# Fitting an antibody to a bacterial sterol carrier protein

How can a binder cover greasy side chains when acidic ones lie right beside them? This site on a bacterial SCP-2 family sterol carrier protein poses that problem, mixing nonpolar helix surface and loop prolines with glutamate and aspartate. All structures and binding effects described here come from computer prediction, not from experiment.

Target sequence: MEAPPLAQIFAEMEKAFQPDAAAGIDAVFQYNISGDSGGDWNITVKDQTCEIKEGQAESPTTTLKVSFEDFVAMLTGEISGMQAWTSGKLKIEGDLMKSQLLERIFVPPDK

Starting antibody Fv: VH: EVQLVESGGGLVQPGGSLRLSCAASGFTFEDSIMDWVRQAPGKGLEWVADVNLSDGEEIYNQRFKGRFTLSVDRSKNTLYLQMNSLRAEDTAVYYCARSEIKKRYFDYWGQGTLVTVSS VL: DIQMTQSPSSLSASVGDRVTITCKASQDLFLLLAWYQQKPGKAPKLLIYSVFFLYTGVPSRFSGSGSGTDFTLTISSLQPEDFATYYCQQYQSKVKTFGQGTKVEIK

In silico complex, binder last:
Amino acid sequence: MEAPPLAQIFAEMEKAFQPDAAAGIDAVFQYNISGDSGGDWNITVKDQTCEIKEGQAESPTTTLKVSFEDFVAMLTGEISGMQAWTSGKLKIEGDLMKSQLLERIFVPPDK
Amino acid sequence: EVQLVESGGGLVQPGGSLRLSCAASGFTFEDSIMDWVRQAPGKGLEWVADVNLSDGEEIYNQRFKGRFTLSVDRSKNTLYLQMNSLRAEDTAVYYCARSEIKKRYFDYWGQGTLVTVSS
Amino acid sequence: DIQMTQSPSSLSASVGDRVTITCKASQDLFLLLAWYQQKPGKAPKLLIYSVFFLYTGVPSRFSGSGSGTDFTLTISSLQPEDFATYYCQQYQSKVKTFGQGTKVEIK
């Protein structure tokens, strides 16, 4: 059986983690992803490492609410996080400043 | 409606030159990446080159660099492929394809123009 | 350049069959993978972008999956109009490459 799309995507996000860019960051990022292929996933960034788990974290620093399609569009660069936020496609609760760090600490492969 | 119309194909002798044209309409030309992709008879698709029309960056498949050159006439919304030093293995249907700059996959294709390199 | 290898090179199947085509990349593509359909004598048509998403007008019997280096195109119930050659294409690199193609023949 093939893994669900979000599990595949979060595995790729883990590979995209940039430890050097994560210095001094201690945060829990909660994703609530809507739609048929959606789900709840959280990323704990601490000590220049990341741990990704399926589910709802107890006390997330920042919660990001987005549809599955818009989530993938942000990851692939079709829309920026800022564009998604200002257009209402991405809703952010909690620490807004920490949410801006995600694009710095998770960088897709560049060949 | 988006249209890409290739022209300029034909029969040419080995060592010869040919310039292909791709006339575009139905979208904002300057907000696009425009590509050439070729297909030899009975073979697969092979990417040739593209230009990002927003910043002018041209990227070439190294296999063709030095023999094939892109150019653009923005007043005519037309992409060109100048092909020099043609060889028999360059025989193919040449397609023009478009992508939106941020999307980089080909949502529109022309119907192609055939280039035959033969003595 | 990123090498793209499709499997199988060709296949024959009956109407109604489930068909699976794989595409392997020599480097991690993340999610930057598209699938195209090409019928004889016609230009290619976009089927799937960003691994998962059907382009406008593509029937729901088509689906895509995968990430990283291993990707799959699935036709859940093959129809006569699905006789075609299918190509994967990576766009992770500015130097774009296609798989060699998979020819699907209807019995």

Numbering runs sequentially along each chain. Antibody residues are marked heavy or light, and all others belong to the target. Each candidate is built on the best design so far and compared with it.

## 1. What does light F30D do?

Light F30, in CDR-L1, rests against E12, L75, P108 and P109. With aspartate there, the predicted effect is negative, so phenylalanine stays. The packing disappears, light L31 loses T76, and the new carboxylate sits near E12. Lost nonpolar contact and charge repulsion probably both contribute.

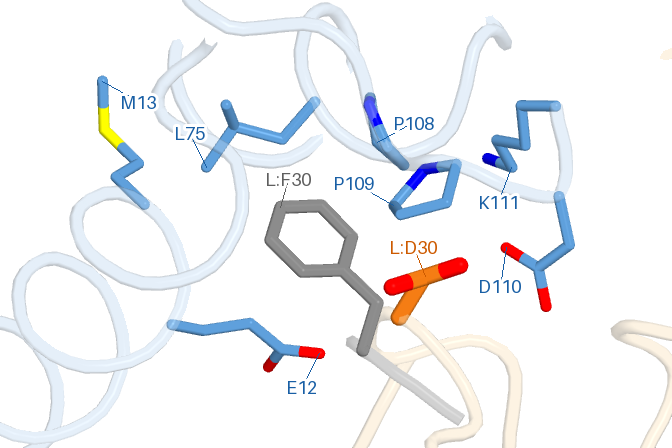
Light F30D near E12, L75, P108 and P109, with the old side chain gray, the new one orange and target residues blue. Each close-up shows one of several predicted models, with close polar atoms joined by dashes; the text goes by what most predictions agree on, which may be fewer bonds.

## 2. How does light L32F fare?

Light L32, also in CDR-L1, touches the helix residue T76. The modelled interaction gets stronger, and the substitution is carried forward. Phenylalanine has the same partner, so the contacts alone do not explain the gain, though a broad ring may cover T76 better.

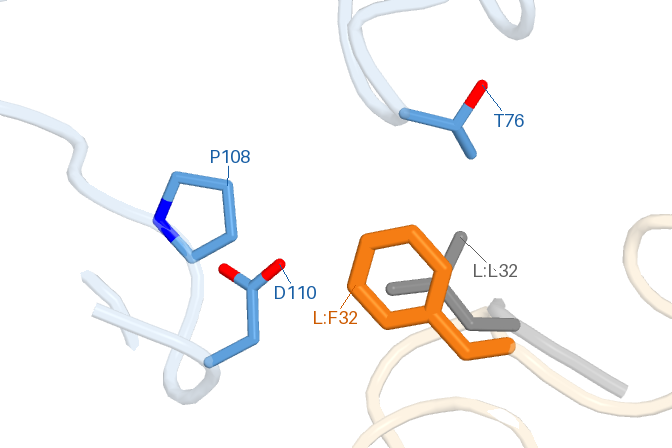
Light L32F beside T76, P108 and D110.

## 3. What follows from light F52Y?

In CDR-L2, light F52 lies on P5 and I9. Predicted affinity is essentially unchanged, and phenylalanine is retained. Tyrosine keeps both contacts, reaches F68 and hydrogen-bonds to Q8, while light T72 gains a hydrogen bond to E2. These bonds may only repay the cost of displacing water.

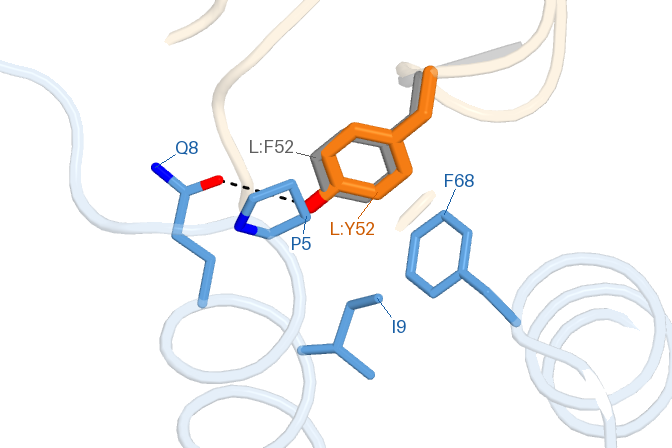
Light F52Y among P5, Q8, I9 and F68.

## 4. What happens with light Q92L?

Light Q92, in CDR-L3, hydrogen-bonds to the backbone of P109. The modelled interface improves, making this the best design so far. Leucine gives up the bond and packs against P109 and D110, while light L31 loses I9. A nonpolar side chain plausibly suits the proline ring better than an amide does.

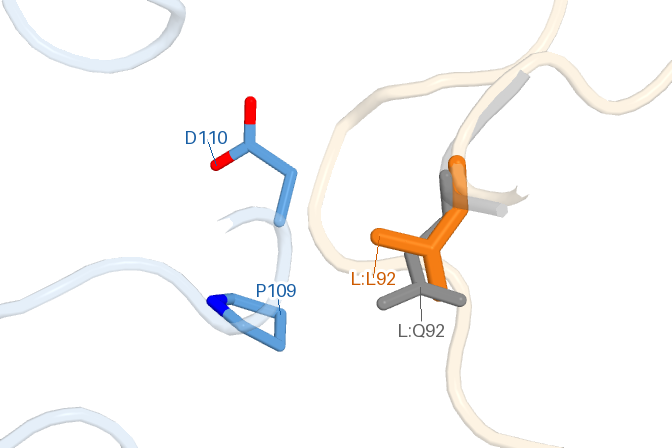
Light Q92L next to P109 and D110.

## 5. What is the effect of light F32M?

In the design carrying light L32F/Q92L, light F32 touches both T76 and D110. Predicted affinity is much lower with methionine, which is dropped. It reaches only T76, and two CDR-H3 salt bridges vanish: heavy K103 to E78 and heavy R104 to D110. A new hydrogen bond from heavy Y105 to E78 does not compensate. The rigid ring may help organize this region in a way a flexible chain cannot.

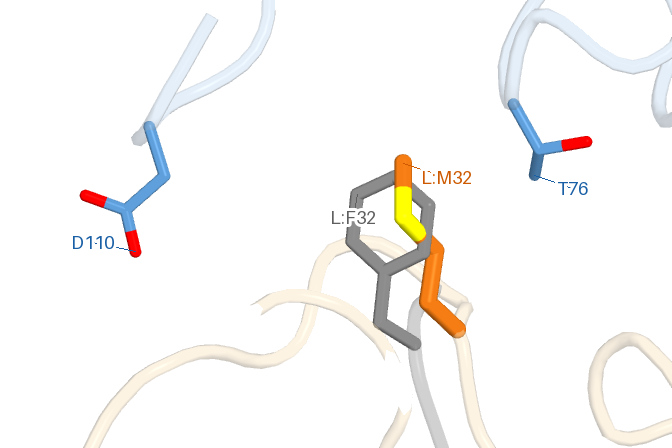
Light F32M with T76 and D110.

## 6. What comes of light F32L?

This candidate restores the original leucine in place of the ring touching T76 and D110. The modelled interaction gets far weaker, so light F32 remains. Leucine likewise contacts only T76, the same salt bridges break, and light L92 slips off P109. Since both aliphatic side chains fall short, the ring's shape seems to matter beyond its hydrophobicity.

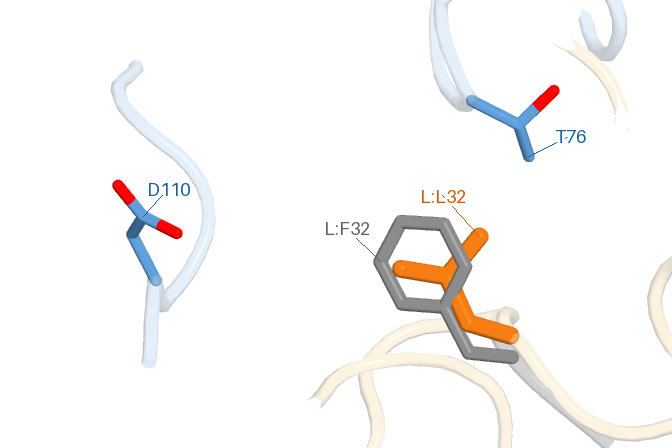
Light F32L with T76 and D110.

## 7. How does light L31Y turn out?

Light L31, in CDR-L1, now sits against the helix residues L75 and T76. The predicted effect is strongly negative, and tyrosine is not adopted. The model cannot place this candidate reliably on the target, so its contacts are unknown. Crowding by the larger side chain is one possibility.

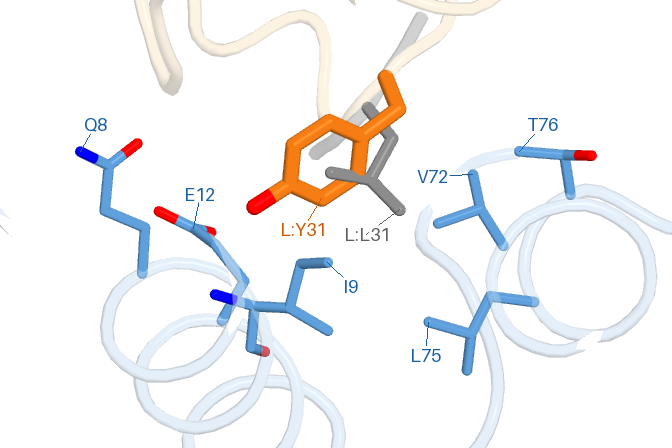
Light L31Y near I9, E12, L75 and T76.

## 8. What does light L31F change?

The same leucine on L75 and T76 becomes phenylalanine. The modelled interface deteriorates sharply, and leucine keeps its place. The ring contacts I9 and E12 instead, and framework residue light G66 loses its backbone hydrogen bond to Q8. With both aromatics faring poorly, bulk is a likelier cause than tyrosine's hydroxyl.

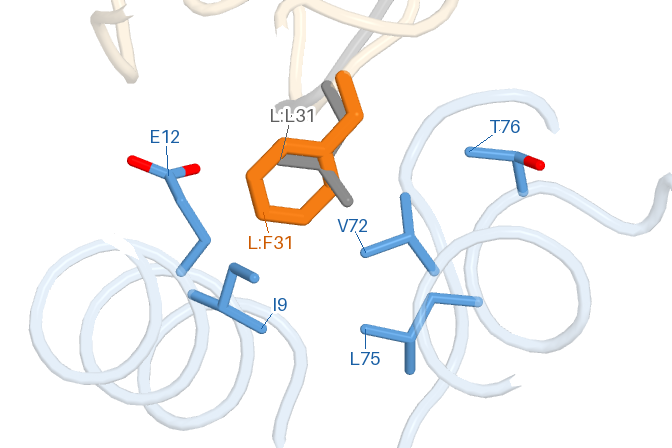
Light L31F near I9, E12, L75 and T76.

## 9. What happens with heavy R104L?

Heavy R104, in CDR-H3, forms a salt bridge with D110 in the best design so far. The substitution leaves predicted affinity far lower and is discarded. Leucine finds no lasting partner, light F32 loses D110, and the bridge from heavy K103 to E78 breaks. Arginine's charge and reach probably hold the D110 loop against the antibody.

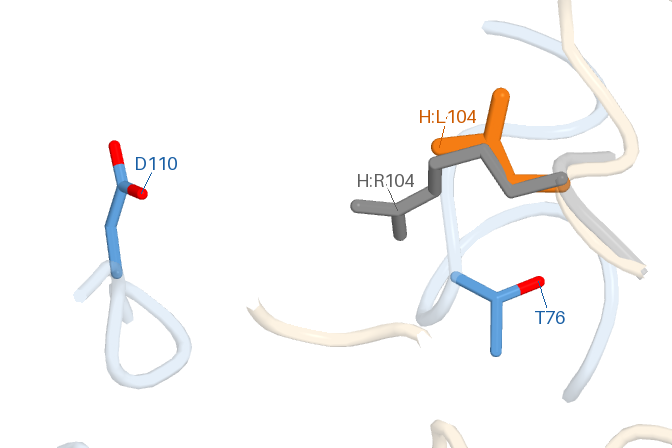
Heavy R104L with T76 and D110.

## 10. How does light L92N fare?

Asparagine replaces the leucine lying against P109 and D110. The modelled interaction gets weaker, so leucine stays. Asparagine only grazes D110 and no longer packs on P109. Although similar to leucine in size, it is polar, which fits the idea that this spot favors nonpolar contact.

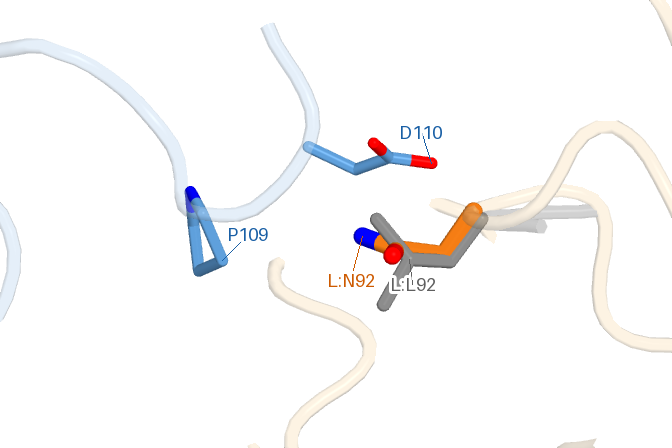
Light L92N next to P109 and D110.

## 11. What follows from light L92Y?

Here the leucine touching P109 and D110 becomes tyrosine. The predicted effect is negative, and the candidate is set aside. Tyrosine keeps both partners and light L31 regains I9, but light F32 loses D110. The larger ring may disturb its neighbors, suggesting that size matters here as well as polarity.

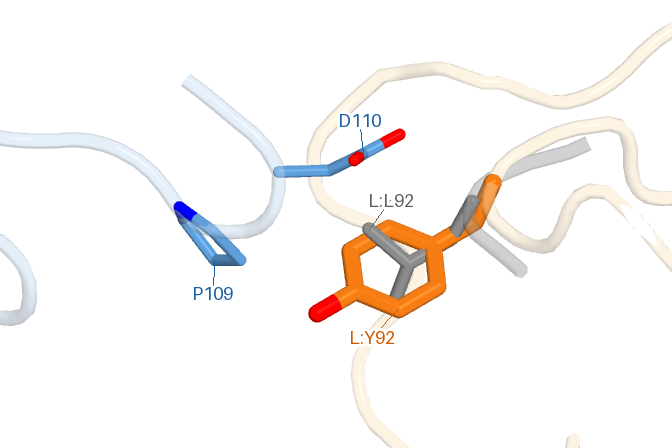
Light L92Y next to P109 and D110.

## 12. What is the effect of heavy R104S?

The arginine paired with D110 is exchanged for small, polar serine. The modelled interface deteriorates badly, and arginine is kept. Like leucine, serine makes no stable contact with the target, and the same neighboring contacts disappear. Polarity alone apparently cannot replace a long, positively charged side chain.

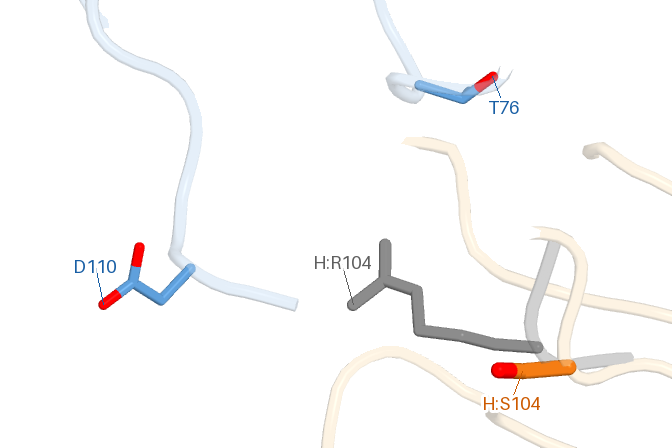
Heavy R104S with T76 and D110.

## 13. What comes of light F30I?

Isoleucine replaces the ring that spans E12, L75, P108 and P109. Predicted affinity is much lower, so light F30 remains. Isoleucine touches only P109, while heavy R104 loses its salt bridge and light F32 and light L92 lose their packing on D110. Neither aspartate nor isoleucine matches phenylalanine, whose breadth probably lets it bridge the helices and the proline loop.

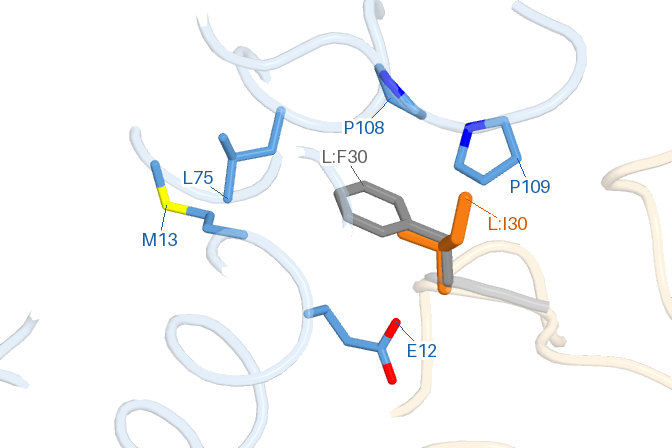
Light F30I near E12, L75, P108 and P109.

## 14. What does light F52Y do alongside light L92?

In the current design, light F52 contacts P5, Q8 and I9. The predicted effect is again about neutral, and tyrosine is not carried forward. It stays on P5 and I9 and trades packing against Q8 for a hydrogen bond. The ring common to both residues seems to do the useful work.

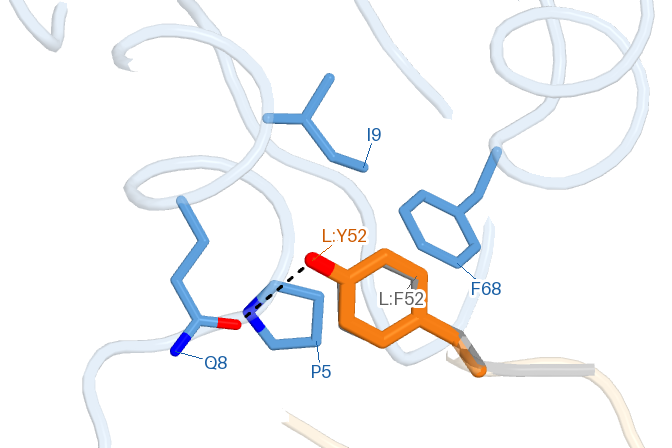
Light F52Y among P5, Q8, I9 and F68.

## 15. How does light F53L turn out?

Light F53, in CDR-L2, rests on the helix residues F68, E69 and V72. The modelled interaction gets stronger, and the substitution is kept. Leucine preserves all these contacts. Heavy Y105 now packs against E78 and hydrogen-bonds to it, while heavy K103 loses its salt bridge there. The smaller side chain may let the antibody settle more comfortably, but that exchange cannot be the whole explanation, since the same bonds are swapped in the light F32 variants.

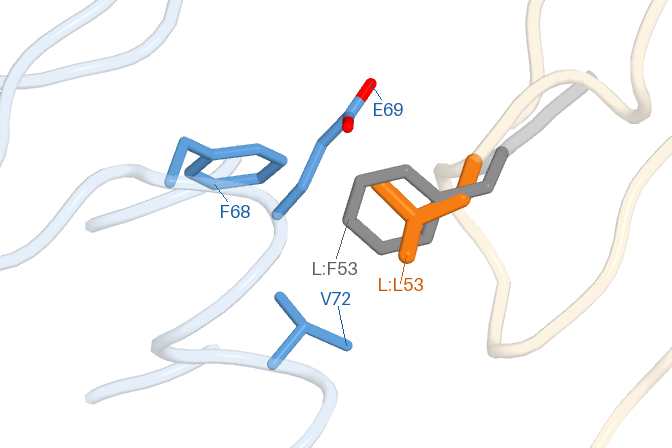
Light F53L against F68, E69 and V72.

## What does this target want from a binder?

The best design overall carries light L32F/F53L/Q92L. Its predicted affinity is far higher than that of the starting antibody, and its interface is modelled with confidence.

Final Fv: VH: EVQLVESGGGLVQPGGSLRLSCAASGFTFEDSIMDWVRQAPGKGLEWVADVNLSDGEEIYNQRFKGRFTLSVDRSKNTLYLQMNSLRAEDTAVYYCARSEIKKRYFDYWGQGTLVTVSS VL: DIQMTQSPSSLSASVGDRVTITCKASQDLFLFLAWYQQKPGKAPKLLIYSVFLLYTGVPSRFSGSGSGTDFTLTISSLQPEDFATYYCQQYLSKVKTFGQGTKVEIK

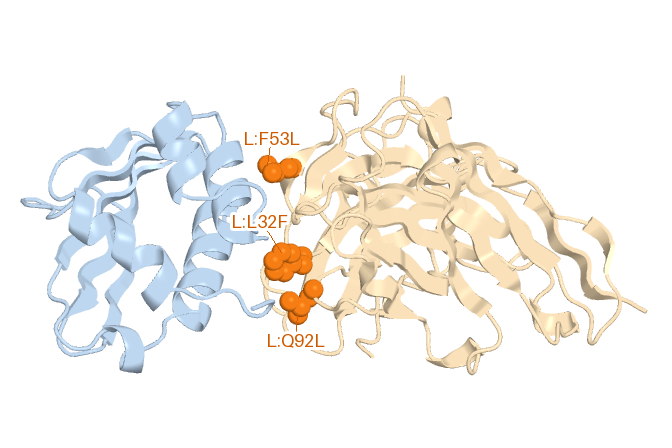
The final complex, with the target pale blue, the antibody pale orange and the side chains that differ from the start as orange spheres.

The predictions favor nonpolar side chains sized to each spot. Phenylalanine suits light 30, between the helices and the prolines, and light 32, across T76 and D110. Light 52 takes phenylalanine or tyrosine about equally well over P5 and I9. Leucine is preferred at light 31 against L75 and T76, at light 53 against F68 and V72, and at light 92 against P109.

Among the polar contacts, the predictions favor keeping arginine at heavy 104, opposite D110. Heavy Y105 with E78, light D28 with K15, and the light framework with Q8 and E12 also contribute contacts, though no substitution tests them directly.

The predictions argue against an acid at light 30 beside E12, aliphatic replacements for the rings at light 30 and 32, aromatic bulk at light 31, and amides or tyrosine at light 92. An extra hydrogen bond is not in itself a reason to expect tighter binding.